# Fitting a helical minibinder to a HEPN domain

The chemical problem at this site was how to cover a mixed surface. Its helices exposed leucines, valines and alanines among arginines and acidic residues, and covering nonpolar atoms is generally rewarded while burying an unpaired charge is costly.

The target was a HEPN domain-containing protein from Sphingomonadaceae: MHQAAETAYTCYLLVRSQYVPRSHNLKFLRSLAEDREPRLVEAWPRATKLDRRRFELTKRAYVEARYSAAYVIDNDDLQAIRAAVTSLRDMVATVSREWLEGLRQKAEL

The starting design was a 74-residue minibinder: MSELEKAKKAYNRAYKRLEKRFEKMIEFLRKEEPDFDDEFFEQKFFKDYKKFLRRLLKIRRKIKKLKKKEKKKQ

This is the structural model for those sequences.
């Protein structure tokens, strides 16, 4: 799930800016993407402590799932994280397509 | 046909090629696969997308320069 979320953010950054950072830091990638497209906040909200905790669990999975047998995510958190990743992928597709349409229209001017 | 008009047609062709690559990339991204492989996704799509996007943006800059030349000759 960390890889899926990371790829969604980097895909958007690729489409919008042609630049993909070499970072695996999910929080850093999210901040870059959301700075350019605020609607991405809707895919993974951060208003509640639970939302922020679940994002942090996903962010840490890159390192801790590989190296810590004690790293555990309960089923409710896993399902919520999966839903957030799905929502993120859908939003990235939507906002990226809108940006690409803007490129087409600018040449016609 | 003017040089500006030729550049605009080239832009539209380049855009359509970029759009096809983009749609394939997004279609793959949105598949709900249990074992999503981000290295495979990046290897398959990122280099080609950058190539087609950079070509499109180069033509856009050429169009902007050609428009400036037409205004100065007025």
């Amino acid at each position: 799930m960390h890889q899926a979320a990371e790829t969604a953010y980097t895909c958007y950054l690729l489409v919008r800016s042609q630049y993909v950072p070499r970072s695996h830091n999910l929080k850093f990638l999210r901040s870059l993407a959301e700075d350019r497209e605020p609607r991405l906040v809707e895919a993974w909200p951060r208003a509640t402590k639970l939302d922020r905790r679940r994002f942090e669990l996903t962010k840490r999975a890159y390192v801790e799932a590989r190296y810590s047998a004690a790293y555990v995510i309960d089923n409710d958190d896993l399902q919520a994280i999966r839903a957030a990743v799905t929502s993120l992928r859908d939003m990235v597709a939507t906002v990226s397509r809108e940006w690409l349409e803007g490129l087409r229209q600018k040449a016609e001017l | 046909m003017s040089e500006l008009e030729k550049a605009k047609k080239a832009y539209n062709r380049a855009y359509k090629r970029l759009e096809k690559r983009f749609e394939k990339m997004i279609e793959f991204l949105r598949k709900e696969e249990p074992d999503f492989d981000d290295e495979f996704f990046e290897q398959k799509f990122f280099k080609d997308y950058k190539k087609f996007l950079r070509r499109l943006l180069k033509i856009r800059r050429k169009i902007k320069k050609l428009k400036k030349k037409e205004k100065k000759k007025q």

Nobody measured binding here; every structure and outcome was a computed prediction.

At the start, the binder's first helix laid Tyr11, Tyr15 and Phe22 along the target stretch from Ser96 to Ala107, while its Glu23 and Arg30 formed salt bridges with target Arg97 and Asp90. The second helix brought Phe46 and Tyr49 against the patch around target Leu14. Each trial altered the binder and was compared with the baseline, the best design up to that point.

## Lys8 to Tyr, Met25 to Leu, Tyr49 to Met

In this variant, the predicted bond with the target was about as strong as in the baseline. Tyr8 settled against target Ala107, which lysine had only grazed. However, Leu25 kept target Cys11 while losing Leu14, and Met49 scarcely reached target Leu14 and Val15, where the ring had rested. Gains and losses may have cancelled, and nothing was carried forward.

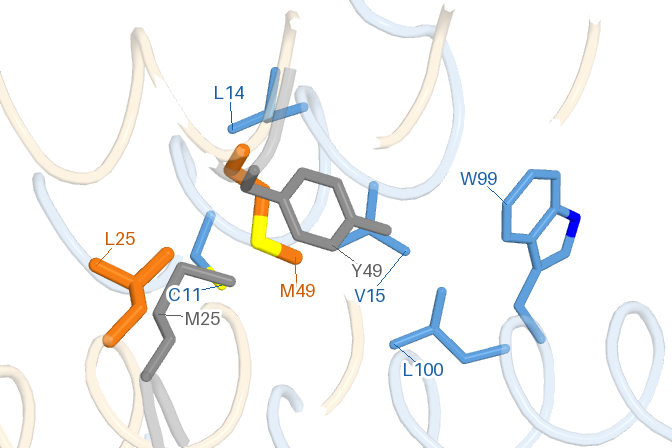
Tyr49 to Met and Met25 to Leu near target Cys11, Leu14 and Val15, with old side chains gray, new ones orange and target residues blue. The close-ups each come from a single predicted structure, whose polar contacts are dashed; a bond that most other predictions lack is treated as absent in the text.

## Asp37 to Asn, Arg60 to Lys

Asp37 to Asn with Arg60 to Lys was predicted to be neutral for binding. Asn37, in the second helix, only brushed target Gln3. Lys60, like the arginine before it, held a positive charge near target Lys106, so any repulsion presumably remained. The baseline stood.

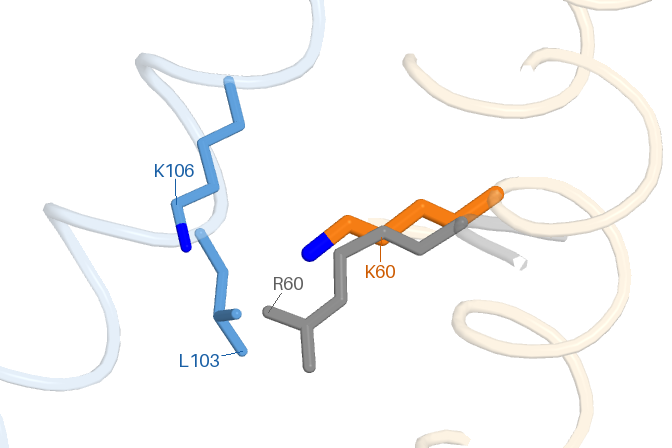
Arg60 to Lys beside target Leu103 and Lys106.

## Tyr11 to Trp, Lys50 to Phe

These substitutions yielded a far looser binder in the prediction, with no reliable placement on the target. Tyr11 had lain against target Leu103 and Ala107 and hydrogen-bonded to the Leu103 backbone, while Lys50 had rested on target Leu14. Either new ring might have fitted poorly, but without a trustworthy structure the cause stayed open.

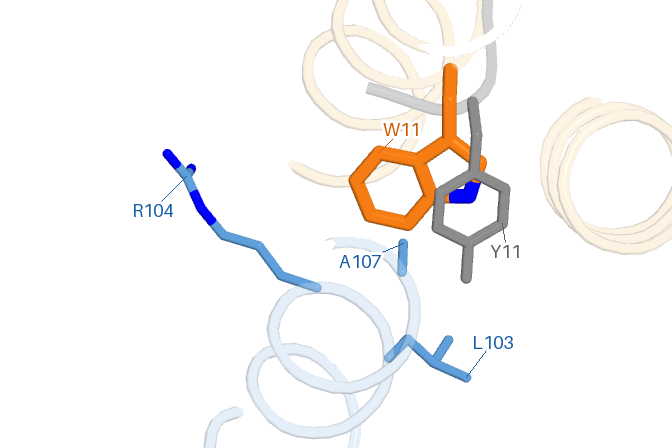
Tyr11 to Trp by target Leu103, Arg104 and Ala107.

## Lys8 to Arg, Leu56 to Ile

In the variant with this pair, the modelled bond was weaker than in the baseline. Arg8 merely skimmed target Ala107, Glu108 and Leu109. Ile56 lost the contact that leucine had made with target Leu103, perhaps because isoleucine branches closer to the backbone and reaches out differently. Both were dropped.

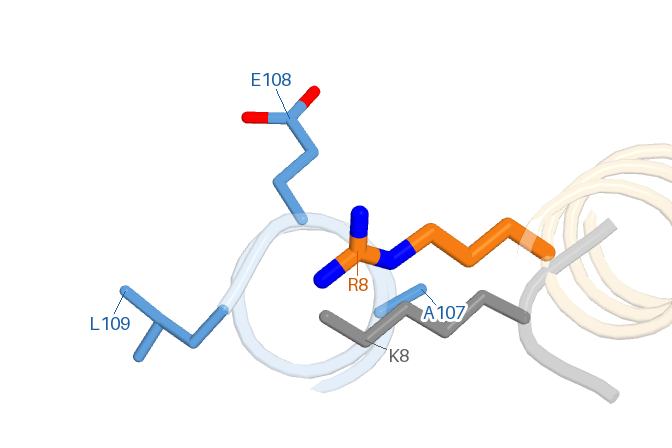
Lys8 to Arg near target Ala107, Glu108 and Leu109.

## Leu18 to Ile, Glu23 to Tyr, Tyr49 to Arg

This combination was predicted to be highly unfavorable for binding, and no dependable complex emerged. It altered the residue resting on target Leu100, removed the charge paired with target Arg97, and put a charge where a ring had covered target Leu14 and Val15. That last mismatch was a plausible culprit, though not an isolated one.

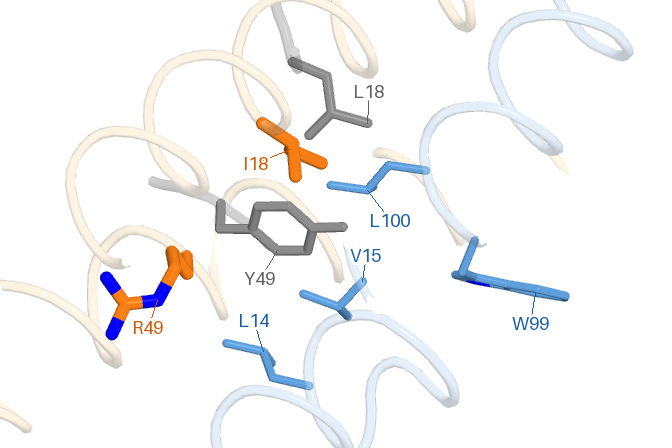
Tyr49 to Arg and Leu18 to Ile near target Leu14, Val15, Trp99 and Leu100.

## Tyr15 to Phe, Glu42 to Lys

Tyr15 to Phe with Glu42 to Lys yielded a tighter predicted binder. Phe15 gave up the hydrogen bond to the backbone of target Leu100, but still lay on Leu100 and Arg104 and added Leu103. In the second helix, Glu42 had sat near the like charge of target Glu6, and lysine formed a salt bridge there instead. Turning repulsion into attraction was an appealing explanation, although the two substitutions were not separated. Both entered the new baseline.

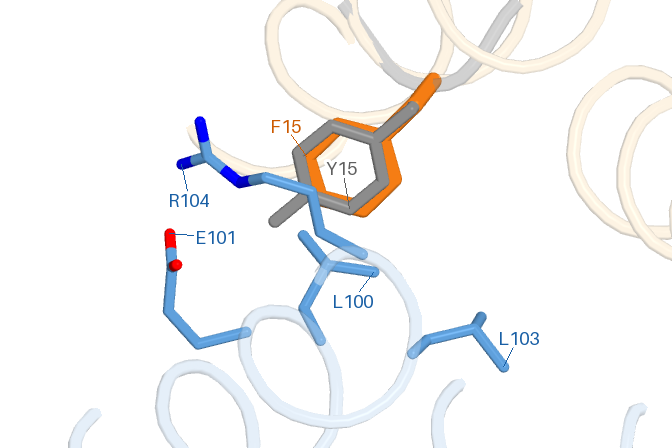
Tyr15 to Phe among target Leu100, Glu101, Leu103 and Arg104.

## Leu29 to Glu, Phe46 to Ser, Arg54 to Asn

In this variant, the computed bond was about as strong as in the baseline. Glu29 exchanged contacts with target Cys11 and Arg89 for one with Thr7. Phe46 had covered target Thr10, Cys11, Leu14 and Val20, whereas serine reached only Leu14, and Asn54 lost a marginal touch on target Gln18. A new salt bridge from binder Glu32 to target Arg89 may have compensated, but the contacts did not really explain such tolerance. The baseline was retained.

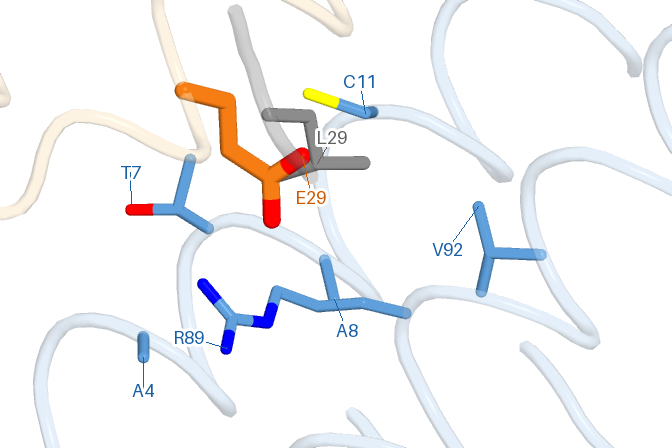
Leu29 to Glu near target Thr7, Cys11 and Arg89.

## Glu23 to Leu, Ile26 to Tyr, Lys67 to His

These three substitutions were unfavorable for predicted binding and were discarded. Leu23 could not maintain the salt bridge with target Arg97, and His67 lost lysine's hydrogen bond to the backbone of target Leu109. Tyr26 simply sat on target Ala93, as isoleucine had. The lost polar links seemed the likeliest cost.

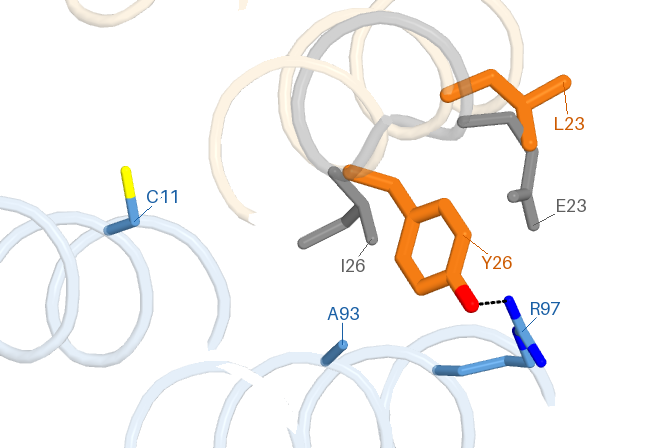
Ile26 to Tyr and Glu23 to Leu near target Ala93 and Arg97.

## Phe15 to Tyr, Tyr49 to Phe

Applied to the baseline, this exchange yielded a binder predicted to be tighter. Tyr15 recovered its hydrogen bond to the backbone of target Leu100. Phe49 covered target Leu14 and Val15 just as tyrosine had, but without a hydroxyl that had shown no partner on the target. Each ring arguably now matched its surroundings. The new baseline differed from the start only by Lys42 and Phe49.

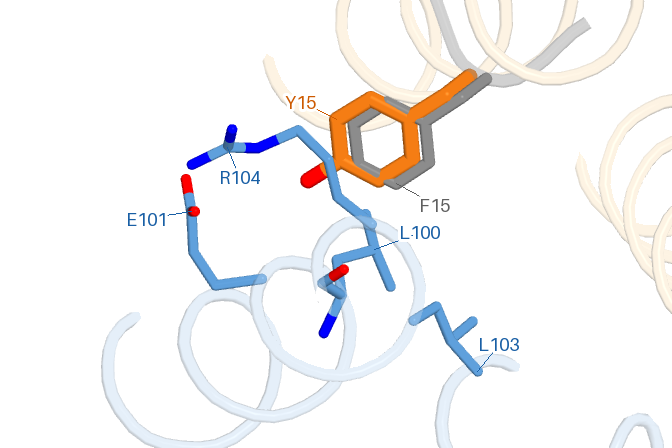
Phe15 to Tyr beside target Leu100, Glu101, Leu103 and Arg104.

## Lys8 to Arg, Phe49 to Tyr

In the variant carrying both, the expected bond was weaker than in the baseline, even though Arg8 gained a hydrogen bond to the backbone of target Leu109. Tyr49 touched target Leu14 and Val15 as before. The result fitted a preference for a wholly nonpolar ring there, but Arg8 had also appeared in an earlier setback and could have shared the blame. Phe49 and Lys8 stayed.

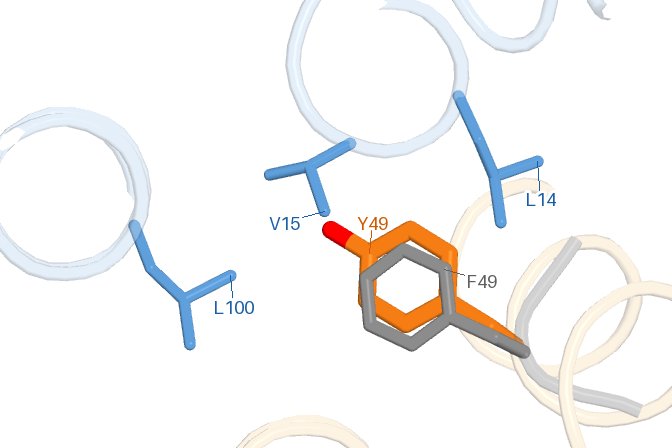
Phe49 to Tyr against target Leu14, Val15 and Leu100.

## Leu29 to Tyr, Phe41 to Leu, Phe46 to Met

This set was predicted to be very unfavorable for binding. Tyr29 shifted from target Cys11 to Thr7, Leu41 lost the ring's contact with Thr7, and Met46 no longer reached target Val20. Since serine had been tolerated at binder position 46 in other company, a smaller side chain there was not a sufficient explanation. The bulkier Tyr29 or the combined repacking may have mattered more.

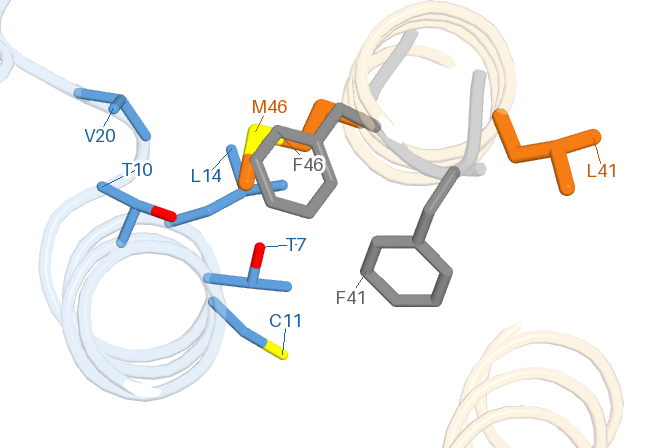
Phe46 to Met and Phe41 to Leu near target Thr7, Thr10, Cys11, Leu14 and Val20.

## Met25 to Leu, Glu32 to Gly

These substitutions yielded a modelled binder roughly equivalent to the baseline and were not kept. Leu25 preserved the contact with target Cys11. In the binder's loop, Gly32 traded a hydrogen bond to target Thr86 for one from its backbone to target Arg89, apparently an even exchange.

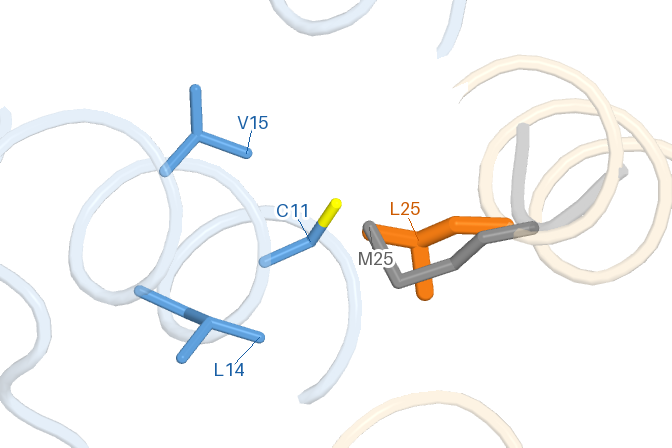
Met25 to Leu near target Cys11, Leu14 and Val15.

## Tyr15 to Phe, Glu33 to Pro, Pro34 to Ile

In this variant, the predicted bond about matched that of the baseline, which remained in place. Neither loop position engaged the target before or after. Phe15 lost the backbone hydrogen bond but still lay on target Leu100 and Arg104. This suggested that the hydroxyl mattered little, and that the earlier gains owed more to Lys42 and Phe49.

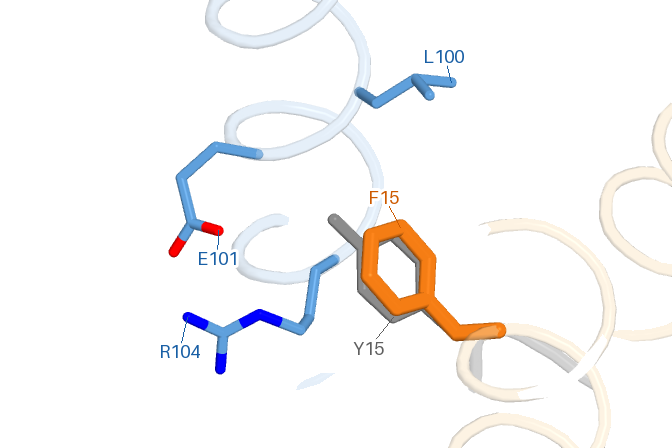
Tyr15 to Phe by target Leu100, Glu101 and Arg104.

## Tyr15 to Ser, Arg30 to Gln, Phe49 to Gln

Together these were strongly unfavorable for computed binding. Ser15 hardly reached target Leu100 and Arg104, so a hydroxyl without the ring did not preserve the contact. Gln30 leaned on target Arg89 but lost the salt bridge with Asp90, and Gln49 kept target Leu14 while losing Val15. Any of these losses could have contributed.

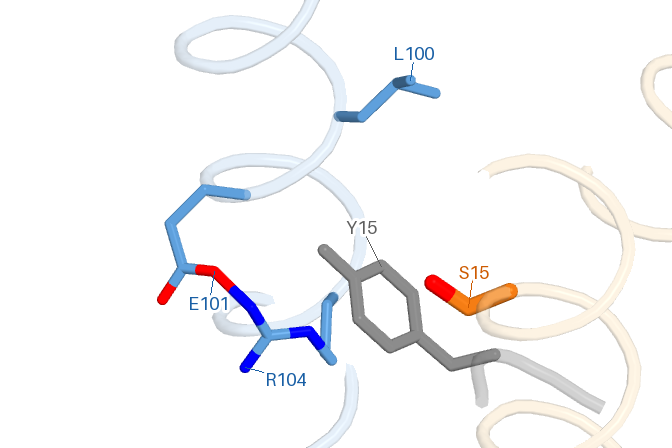
Tyr15 to Ser near target Leu100, Glu101 and Arg104.

## Tyr15 to Val, Glu23 to Gln

This pair yielded a much looser predicted binder. Val15 still touched target Arg104 but lost both the packing and the hydrogen bond at Leu100. Gln23 only grazed target Arg97, where glutamate had formed a salt bridge. A short nonpolar side chain seemed a poor replacement for the ring, though the weakened polar contact could also have counted.

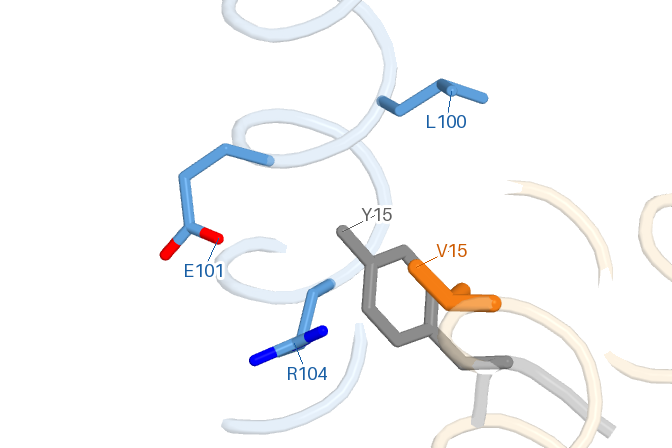
Tyr15 to Val near target Leu100, Glu101 and Arg104.

## Lys8 to Phe, Tyr15 to Trp, Phe49 to Trp

In the variant with these rings, the modelled bond was weaker than in the baseline. Phe8 barely met target Ala107. Trp15 added target Glu101 but lost the backbone hydrogen bond, and Trp49 extended to target Leu100. Meanwhile, binder Tyr11 lost its packing on target Leu103, and binder Phe22 lost target Val15. The larger rings may have displaced their neighbors, and none was kept.

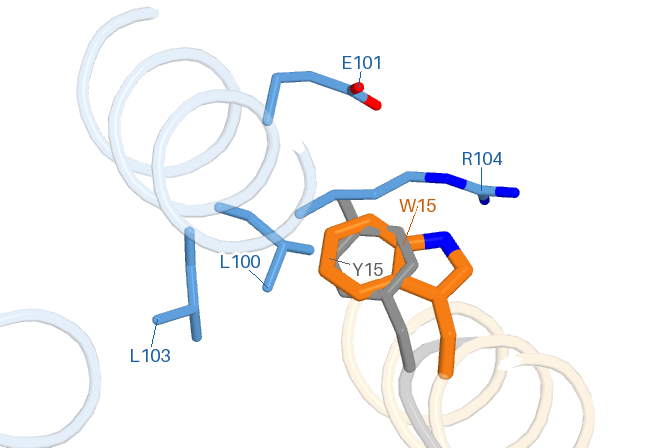
Tyr15 to Trp among target Leu100, Glu101, Leu103 and Arg104.

## Tyr11 to Phe, Glu23 to Asn, Asp37 to Asn

This combination was favorable for predicted binding and became the baseline. Phe11 gave up target Leu103 and its backbone hydrogen bond, lying instead on Arg104 and Ala107. Asn23 replaced the salt bridge to target Arg97 with a hydrogen bond, while Asn37 made no steady contact. Elsewhere, binder Tyr15 gained a hydrogen bond to the backbone of target Glu101, and binder Leu29 picked up target Thr7 and Ala8. The first helix may have seated better, but no single substitution could be credited.

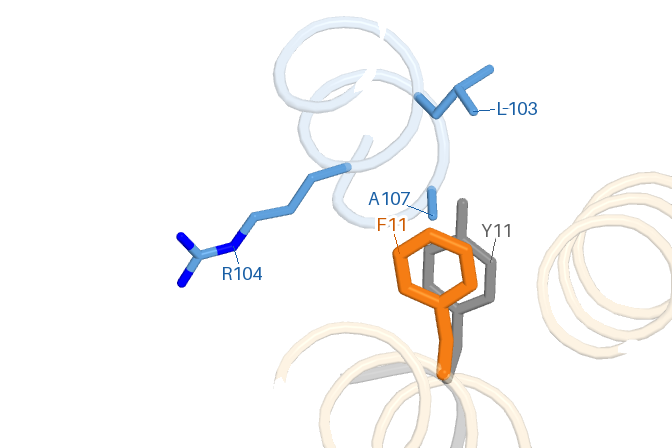
Tyr11 to Phe beside target Leu103, Arg104 and Ala107.

## What the target asked of a binder

That last variant was the best overall, with a confidently modelled interface and far better predicted binding than the start. It carried Tyr11 to Phe, Glu23 to Asn, Asp37 to Asn, Glu42 to Lys and Tyr49 to Phe.

Its sequence was: MSELEKAKKAFNRAYKRLEKRFNKMIEFLRKEEPDFNDEFFKQKFFKDFKKFLRRLLKIRRKIKKLKKKEKKKQ

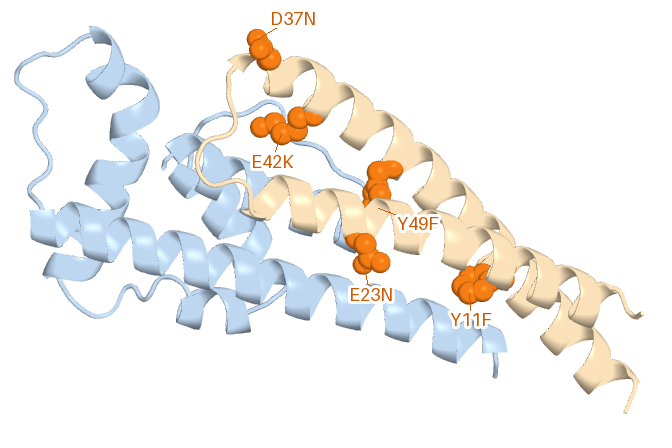
The final complex, with the target pale blue, the binder pale orange and side chains that differ from the start as orange spheres.

The predictions favored medium-sized aromatic rings on the binder: Phe11 against target Arg104 and Ala107, Tyr or Phe at position 15 over target Leu100 and Arg104, and Phe49 on target Leu14 and Val15. Binder Phe22, never varied, spanned target Val15 and the stretch from Ser96 to Leu100. Phe46 also packed broadly, though one variant managed without it.

Around these rings, the favored designs gave target Arg97 a polar partner, Asn or Glu at position 23, and kept Arg30 paired with target Asp90. They also preferred lysine to glutamate at position 42, near target Glu6, although that lysine ended up hydrogen-bonded to target Thr7.

The choices to avoid, each inferred from combined substitutions, were tryptophan at binder positions 11, 15 or 49, small side chains at 15, Arg or Gln at 49, arginine at 8, and residues at 23 that let go of target Arg97. Overall, the predictions favored fitted rings and partnered polar groups over added bulk.